# An antibody Fv against a DUF2621 family protein

The binder covers a largely helical surface, with adjoining loops, on a DUF2621 family protein from Terriglobia. Nonpolar side chains lie there among acidic residues and arginines. All structures and binding changes described here are computational predictions, not observations.

Target sequence: MNWNDAAEDFLNQLLAETPRPVREQTEARLRSTAEMIAEDDGHSRVGVETVIAAWVRNTPETLRPELRHQMERLGLDPRQYRHLLD

Starting Fv: VH: EVQLVQSGAEVKKPGASVKVSCKASGYTSTFPPTHWVRQAPGQGLEWIGGIFKFNGRAIYRRKFQGRVTMTADTSTSTVYMELSSLRSEDTAVYYCARRDRDNGHYWGQGTLVTVSS VL: DVQVTQSPSSLSASVGDRVTITCRSSQSFLVLMGIGDLSWYLHKPGKAPQLLIYEASFRASGVPDRFSGSGSGTDFTLTISSLQPEDFATYYCMQSFLSQITFGQGTKVEIK

Predicted starting complex, target first:
């Protein structure tokens, strides 16, 4: 499945913040989850919002309260993604 | 290999603005965020802010909020930092920097900005 | 915002000395997806900063093994086991937390 350039850039930004021992596994999980979400939503390409959705889905329950703060630090506006955060 | 090449030294008067460029060259399939850091004479390194390529948004250290603007031109792989309302305290060497997903840390050569009357 | 406090602010040492520099973060360093990184840099006037240690304890490529990093949570240490003439410089810790960067104040290592 093809990915938008912005989606690749954002994924790589997340992976730069990911500890090296788990980075490759985290990339594979995020890519797989994002492609599954895009396919289920009927999209032909993976976009930034799909990567954000995959990131949220793969965030451990104990870290979910931090997601709004993390989005702000990563250059996202959490108000635009409230539907992903509950 | 990735290189960050910055624009040349600038001399400005107080109250003016300066715009420093940072051009990336070399092979890469990724565009990590570009950070700007400065060092004034006799001072430590100070983070100014960073700009994200994926959405074009910037975040700025609170101290610089309202005086700094960061922009990107993806067609030329160039990022800009503009600092306005310059004061003598803004005299510093300004660096752009990137950190990629594979622990590559890249720094520009530095741009001396001198603010003097 | 994360604050990073480095000590000492300066020190005098001789070639061959063991040097220890500490860095304390106001927030705990968390090692999870999307979590920050504690790095150590060497900086000499007129040159770009040089990365020494990333993720608290990993030496960057080409960095001699006399440089080592340790620590976790809020407290981190850079150790130079046997100071060499080229090591007289200013050292910075840097915390990157979710793409926001904070530098310590720096430690100037001077020849005694």
């Amino acid at each position: 499945m093809n990915w938008n350039d912005a989606a690749e850039d954002f994924l790589n930004q997340l992976l730069a913040e990911t500890p090296r021992p788990v980075r490759e596994q985290t990339e594979a999980r995020l890519r797989s989850t994002a492609e599954m979400i895009a396919e289920d939503d009927g999209h032909s390409r993976v976009g930034v919002e799909t990567v954000i959705a995959a990131w949220v889905r793969n965030t451990p329950e104990t870290l979910r309260p931090e997601l709004r703060h993390q989005m702000e630090r990563l250059g996202l506006d959490p108000r635009q993604y409230r539907h992903l955060l509950d | 290999e990735v290189q960050l090449v910055q624009s040349g030294a600038e001399v400005k008067k107080p109250g003016a603005s300066v715009k420093v460029s940072c051009k990336a060259s070399g092979y890469t399939s990724t565009f990590p965020p570009t950070h700007w850091v400065r060092q004034a004479p006799g001072q430590g390194l100070e983070w100014i802010g960073g700009i994200f390529k994926f959405n074009g948004r910037a975040i700025y250290r609170r101290k610089f909020q309202g005086r700094v603007t960061m922009t990107a031109d993806t067609s030329t792989s160039t990022v800009y930092m503009e600092l306005s309302s310059l004061r003598s305290e803004d005299t510093a060497v300004y660096y752009c920097a990137r950190r990629d997903r594979d622990n590559g840390h890249y720094w520009g050569q530095g741009t001396l900005v001198t603010v003097s009357s | 915002d994360v604050q990073v406090t480095q000590s000492p602010s300066s020190l005098s040492a001789s070639v061959g000395d063991r040097v220890t520099i500490t860095c304390r973060s106001s927030q705990s360093f968390l090692v999870l997806m999307g979590i920050g990184d504690l790095s150590w840099y060497l900086h000499k006037p007129g040159k770009a900063p040089q990365l020494l240690i990333y993720e608290a304890s990993f030496r960057a490529s080409g960095v001699p093994d006399r440089f080592s990093g340790s620590g976790s949570g809020t407290d981190f240490t850079l150790t130079i086991s046997s100071l060499q003439p080229e090591d007289f410089a200013t050292y910075y810790c840097m915390q990157s937390f979710l793409s926001q960067i904070t530098f310590g104040q720096g430690t100037k290592v001077e020849i005694k």

Numbering is sequential along each chain. Binder residues are labelled heavy-chain or light-chain, and unlabelled residues are the target's. Each candidate is compared with the template, the best design so far.

## 1. Heavy-chain Arg57

With lysine in place of heavy-chain Arg57, in CDR-H2, the candidate is predicted to perform like the template, which stays. Arginine only grazes the target's Gly75, Leu76 and Asp77. Lysine keeps the charge and still brushes Gly75, so little is given up.

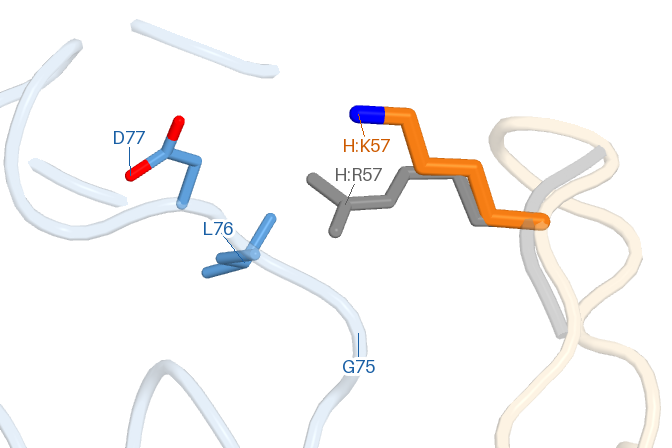
Heavy-chain Arg57 (gray) changed to lysine (orange), beside target Gly75, Leu76 and Asp77 (blue). Each close-up shows one of several predicted models, with close polar atoms joined by dashes; the text follows the consensus of the predictions, so the two can differ.

## 2. Heavy-chain Arg57

With phenylalanine in place of heavy-chain Arg57, the binder is expected to bind far more loosely. No reliable pose emerges, though the contrast with lysine suggests that a flexible cation suits the neighborhood of Asp77 better than a rigid ring.

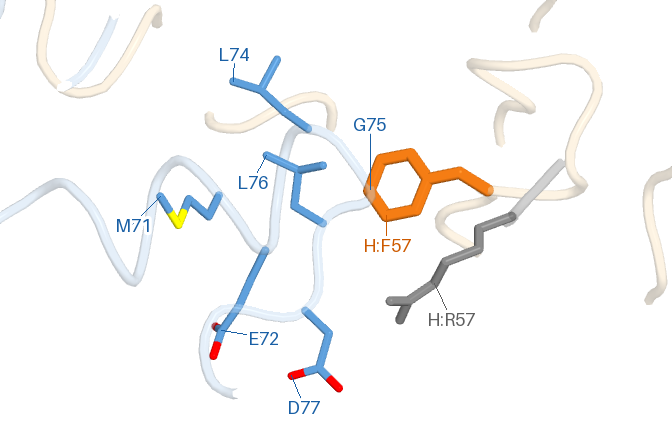
Phenylalanine at heavy-chain 57, overlaid on the earlier pose near Gly75, Leu76 and Asp77.

## 3. Light-chain Ile35

For valine in place of light-chain Ile35, in CDR-L1, predicted affinity holds steady, and the template stays. Isoleucine skims Glu17, while valine skims Glu17 and Pro19. Neither packs closely.

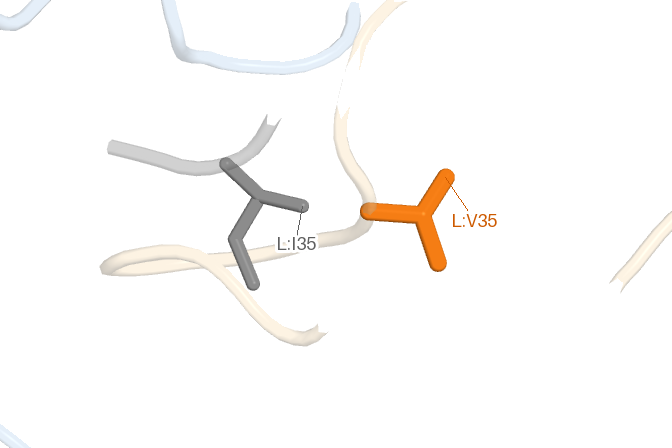
Valine in place of light-chain Ile35, with the old binder overlaid on the new pose.

## 4. Heavy-chain Phe54 and light-chain Phe97

With serine in place of heavy-chain Phe54 (CDR-H2) and methionine in place of light-chain Phe97 (CDR-L3), modelled binding is far weaker than the template's. The first ring lay against Ala6, Phe10, Gln13, Val48 and Leu76, the second against Arg73. Lost packing is a plausible cause, but the candidate cannot be placed reliably and the two effects are not separated.

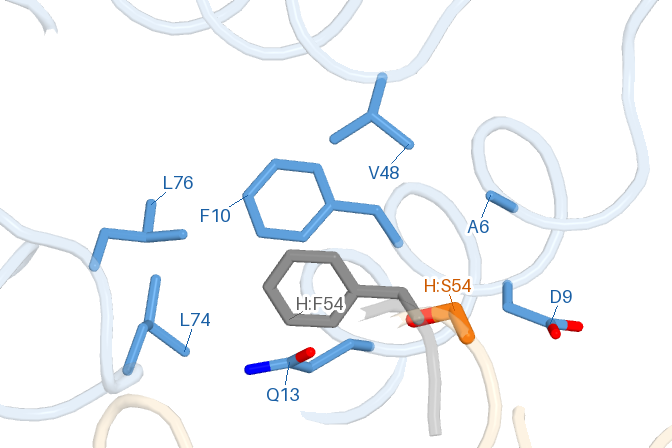
Serine in place of heavy-chain Phe54, with Ala6, Phe10, Val48 and Leu76.

## 5. Light-chain Asp37

Leucine in place of light-chain Asp37, in CDR-L1, seems to help predicted binding. Aspartate has no lasting contact, whereas leucine rests against Glu17. The gain may reflect both added packing and the removal of a negative charge near a glutamate. This candidate becomes the template.

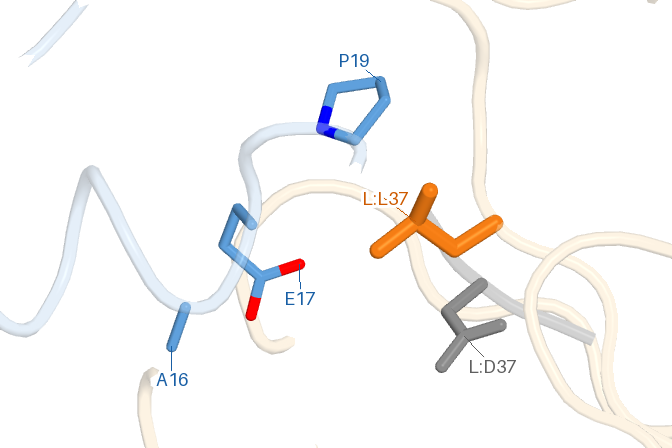
Leucine in place of light-chain Asp37, with Ala16, Glu17 and Pro19.

## 6. Heavy-chain Arg99 and light-chain Phe58

In the modelled complex, the candidate with glycine in place of heavy-chain Arg99 (CDR-H3) and isoleucine in place of light-chain Phe58 (CDR-L2) binds far less favorably. The arginine formed a salt bridge with Glu17, and the ring lay against Arg20. Glycine may also loosen the loop, but without a dependable pose the cause stays open.

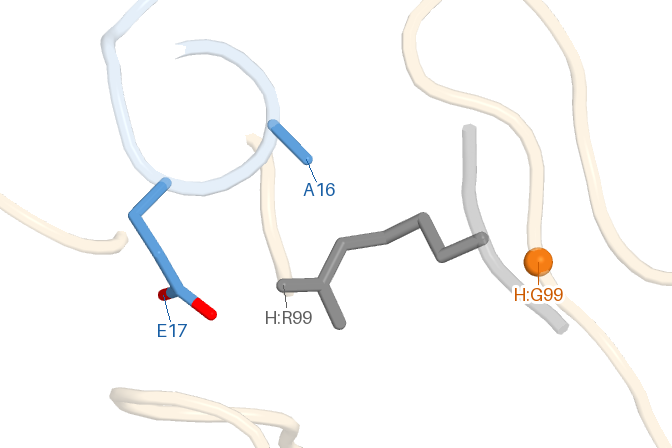
Glycine in place of heavy-chain Arg99, with Ala16 and Glu17.

## 7. Heavy-chain Phe52

With isoleucine in place of heavy-chain Phe52, in CDR-H2, the candidate is predicted to fall far short of the template. The ring spans Gln13, Leu74 and Gly75, while isoleucine reaches only Leu74. Elsewhere, light-chain Gln100 loses its hydrogen bond to Arg73, and light-chain Ser99 gains one to Gln13. A broad, flat side chain apparently fits better than a branched one.

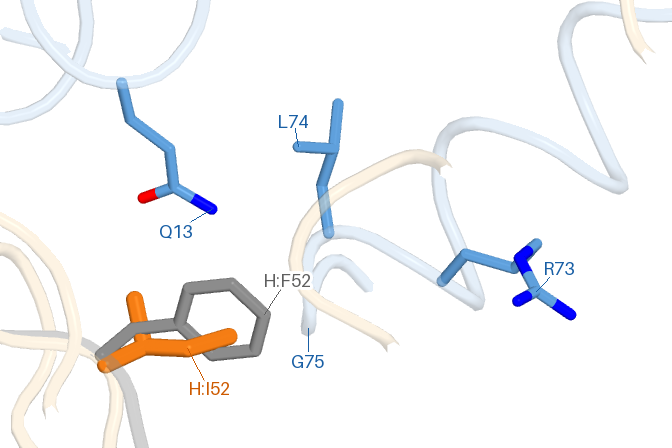
Isoleucine in place of heavy-chain Phe52, with Gln13, Leu74 and Gly75.

## 8. Light-chain Leu37 and Phe97

With phenylalanine in place of light-chain Leu37 and tyrosine in place of light-chain Phe97, the binder is expected to bind as before. The new phenylalanine covers Pro19 as well as Glu17. Tyrosine still leans on Arg73, but a backbone hydrogen bond between these positions disappears, as does the bond from light-chain Gln100. Gains and losses may cancel, and neither change is kept.

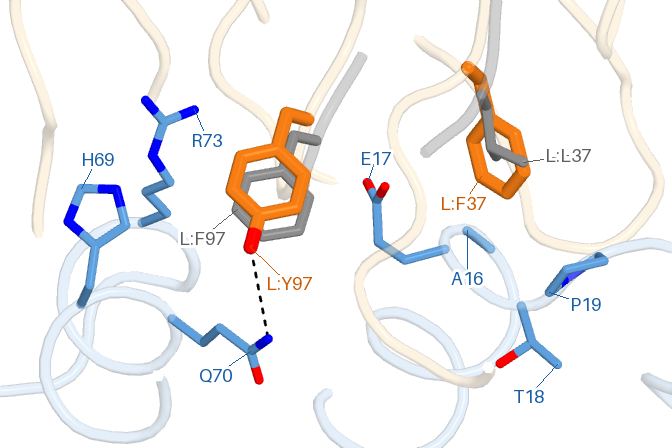
Phenylalanine at light-chain 37 and tyrosine at light-chain 97, with Glu17, Pro19 and Arg73.

## 9. Heavy-chain Asn55 and Arg99

For glutamine in place of heavy-chain Asn55 (CDR-H2) and histidine in place of heavy-chain Arg99, computed affinity declines sharply, and the pose is uncertain. The longer amide may miss asparagine's hydrogen bond to the Gly75 backbone. Histidine, short and mostly neutral, is unlikely to reproduce the salt bridge to Glu17. Either change could be responsible.

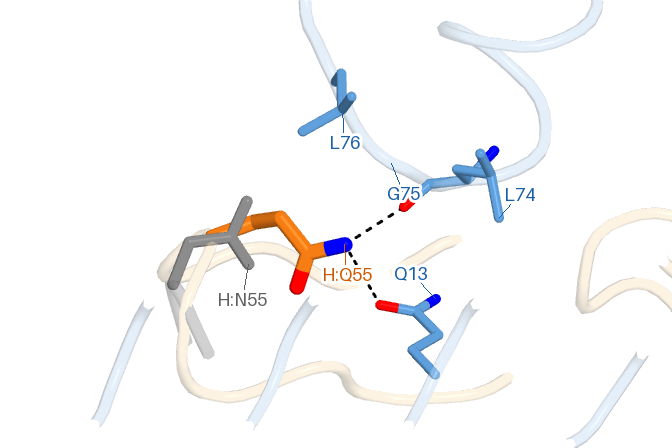
Glutamine in place of heavy-chain Asn55, with Leu74, Gly75 and Leu76.

## 10. Light-chain Val31 and Phe97

With asparagine in place of light-chain Val31 (CDR-L1) and tyrosine in place of light-chain Phe97, the candidate is predicted to bind more strongly than the template. Valine hardly reaches Leu63, whereas asparagine hydrogen-bonds to the Glu17 backbone. Tyrosine keeps the packing against Arg73 and trades the backbone hydrogen bond there for a bond to Gln70. Both new polar groups find partners, though their separate contributions are unknown. Both are carried forward.

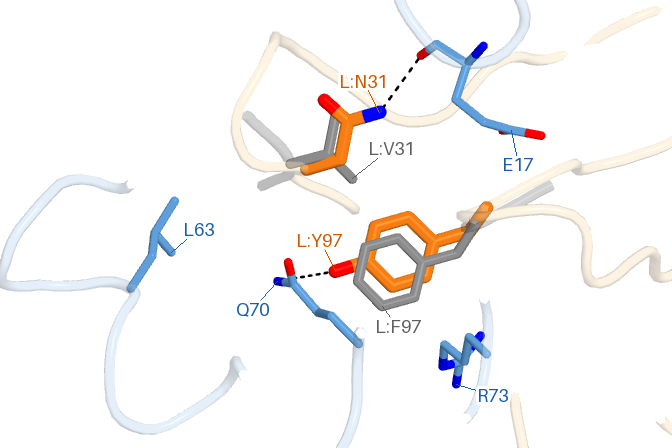
Asparagine at light-chain 31 and tyrosine at light-chain 97, with Glu17, Leu63, Gln70 and Arg73.

## 11. Light-chain Phe58

Tyrosine in place of light-chain Phe58 seems not to matter for predicted binding. Packing against Arg20 gives way to a glancing contact with Pro21, suggesting that this packing contributes little. The template stays.

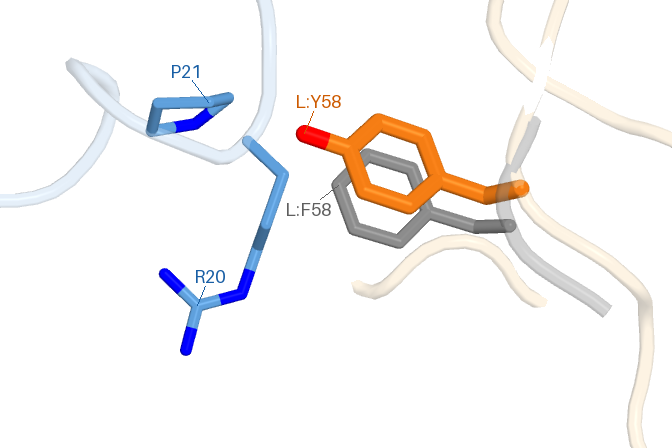
Tyrosine in place of light-chain Phe58, with Arg20 and Pro21.

## 12. Heavy-chain Phe52

Modelled on the current template, the candidate with isoleucine in place of heavy-chain Phe52 binds less favorably. Contact again shrinks to Leu74, and light-chain Ser99 switches its hydrogen bond from Glu17 to Gln13. The revised light chain does not appear to make the ring dispensable.

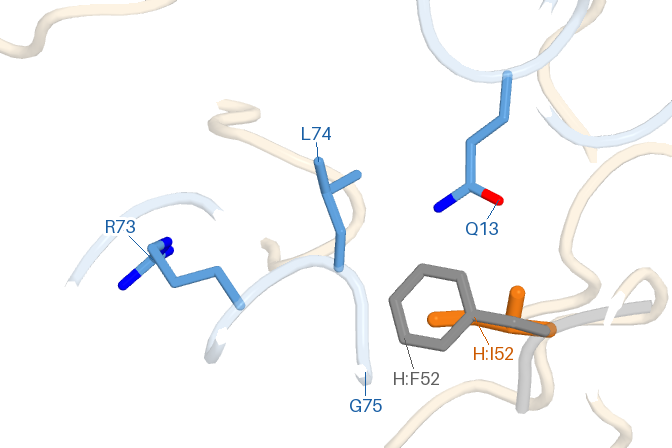
Isoleucine in place of heavy-chain Phe52, with Gln13, Arg73, Leu74 and Gly75.

## 13. Light-chain Met33 and Phe58

With tyrosines in place of light-chain Met33 (CDR-L1) and light-chain Phe58, the candidate is predicted to match the template. The first extends packing from Thr18 to Pro19, while the second leaves Arg20. Heavy-chain Arg57 engages Leu76 and Asp77, but heavy-chain Arg99 loses its salt bridge to Glu17. These exchanges may balance, and the template stays.

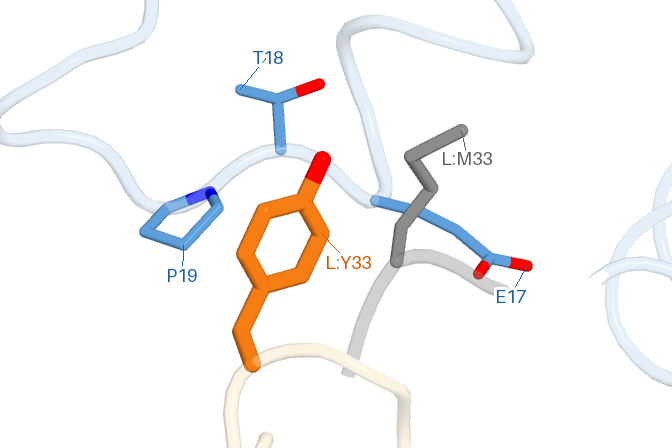
Tyrosine in place of light-chain Met33 near Thr18 and Pro19, with the old binder overlaid on the new pose.

## 14. Heavy-chain Phe54

With serine in place of heavy-chain Phe54 as the only change, the binder is expected to bind far more loosely, and no credible pose is found. A small hydroxyl side chain presumably cannot cover the nonpolar patch of Ala6, Phe10, Val48 and Leu76. This change alone could account for the result of candidate 4.

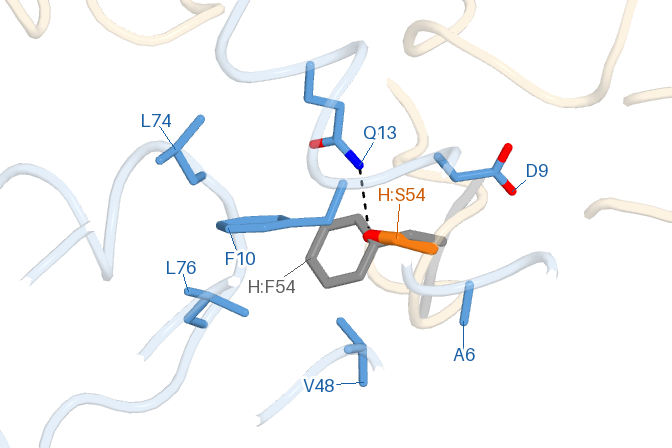
Serine in place of heavy-chain Phe54, with Ala6, Phe10, Gln13, Val48 and Leu76.

## 15. Heavy-chain Arg99 and light-chain Met33

For glutamine in place of heavy-chain Arg99 and tyrosine in place of light-chain Met33, predicted affinity improves, and both changes enter the template. Glutamine merely brushes Ala16, giving up the hydrogen bond to its backbone and the salt bridge to Glu17. Tyrosine covers Pro19 as well as Thr18, a pairing of ring and proline that is often favorable. Heavy-chain Arg57 gains a hydrogen bond to the Leu76 backbone and packing against Asp77. Candidate 13 makes similar gains without improving, so the contacts do not fully explain the result.

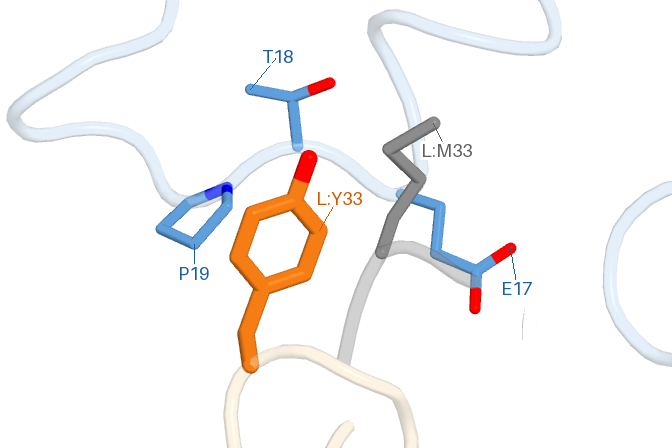
Tyrosine in place of light-chain Met33 near Glu17, Thr18 and Pro19, with the old binder overlaid on the new pose.

## 16. Light-chain Leu32 and Ile35

With isoleucine in place of light-chain Leu32 and valine in place of light-chain Ile35, both in CDR-L1, computed binding is about as strong as the template's. The new isoleucine keeps Glu66 but loses Leu63, and valine drops a faint contact with Pro19. Light-chain Tyr33 also leaves Thr18, and light-chain Tyr97 loses a hydrogen bond to Glu66. These contacts seem expendable, but the changes are not kept.

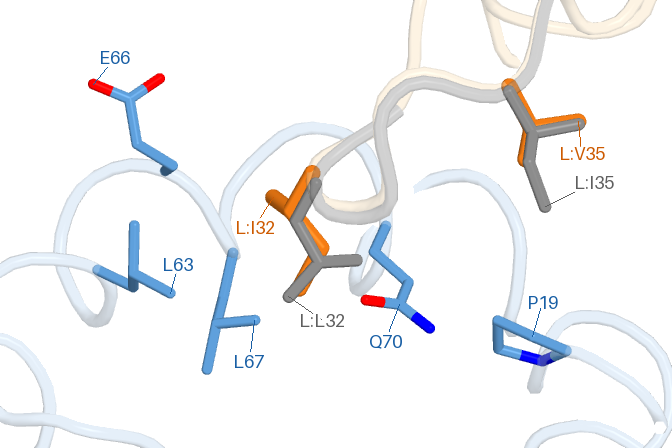
Isoleucine at light-chain 32 and valine at light-chain 35, with Pro19, Leu63 and Glu66.

## 17. Heavy-chain Phe52

Valine in place of heavy-chain Phe52 seems to hurt predicted binding severely. The ring lies across Arg73, Leu74 and Gly75, whereas valine meets only Gln13. The binder shifts, and heavy-chain Arg57 loses its hold on Leu76 and Asp77. As with isoleucine, hydrophobicity without the ring's breadth appears insufficient.

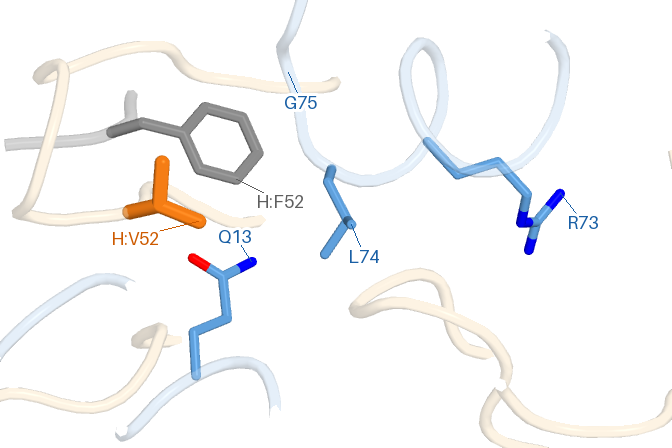
Valine in place of heavy-chain Phe52, with Gln13, Arg73, Leu74 and Gly75.

## 18. Heavy-chain Arg57 and Asp100

In the modelled complex, the candidate with methionines in place of heavy-chain Arg57 and heavy-chain Asp100 (CDR-H3) binds far less favorably, with no trustworthy pose. Methionine cannot donate arginine's hydrogen bonds to the backbone of Gly75 and Leu76. The aspartate only grazes Ala16 but might support its own loop, so neither change can be singled out.

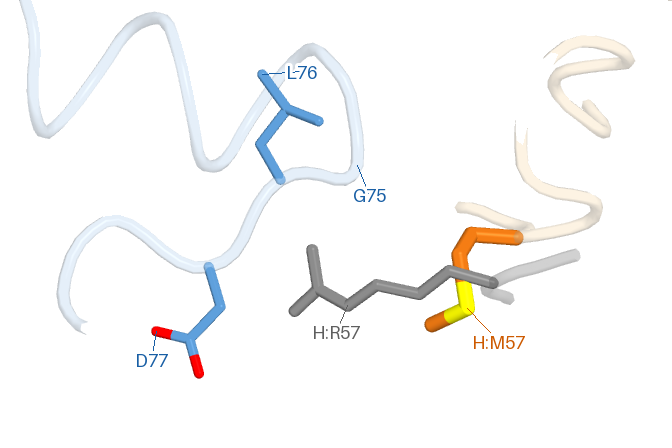
Methionine in place of heavy-chain Arg57, with Gly75, Leu76 and Asp77.

## What the target asks of a binder

Candidate 15 is the best overall, with a confidently modelled interface and far better predicted binding than the starting Fv. It carries heavy-chain Gln99 and light-chain Asn31, Tyr33, Leu37 and Tyr97.

Final Fv: VH: EVQLVQSGAEVKKPGASVKVSCKASGYTSTFPPTHWVRQAPGQGLEWIGGIFKFNGRAIYRRKFQGRVTMTADTSTSTVYMELSSLRSEDTAVYYCARQDRDNGHYWGQGTLVTVSS VL: DVQVTQSPSSLSASVGDRVTITCRSSQSFLNLYGIGLLSWYLHKPGKAPQLLIYEASFRASGVPDRFSGSGSGTDFTLTISSLQPEDFATYYCMQSYLSQITFGQGTKVEIK

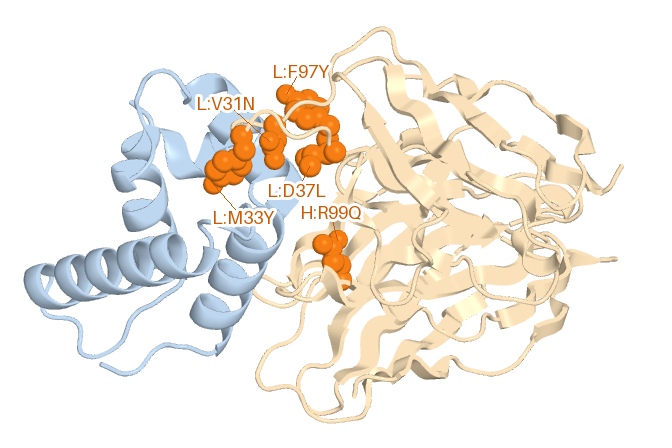
The final complex, with the target pale blue, the binder pale orange and the changed side chains as orange spheres.

The predictions favor an aromatic anchor in CDR-H2, with heavy-chain Phe54 on the nonpolar patch around Phe10 and heavy-chain Phe52 across Arg73 to Gly75. Beside them, heavy-chain Asn55 and Arg57 hydrogen-bond to the target's loop backbone, and lysine is tolerated at the latter position in the starting Fv. Heavy-chain Arg101, never varied, pairs with Glu27.

In the light chain, the predictions favor leucine over aspartate at position 37. The preferred design also has an amide at light-chain 31 facing Glu17, and tyrosines at light-chain 33 and 97 facing Pro19 and the helix around Glu66, although each arrives with a second change. The salt bridge from heavy-chain 99 appears dispensable in this setting, and conservative changes at light-chain 32, 35 and 58 make little difference.

The changes to avoid, by these predictions, are small or branched replacements for the CDR-H2 rings and a nonpolar side chain at heavy-chain 57.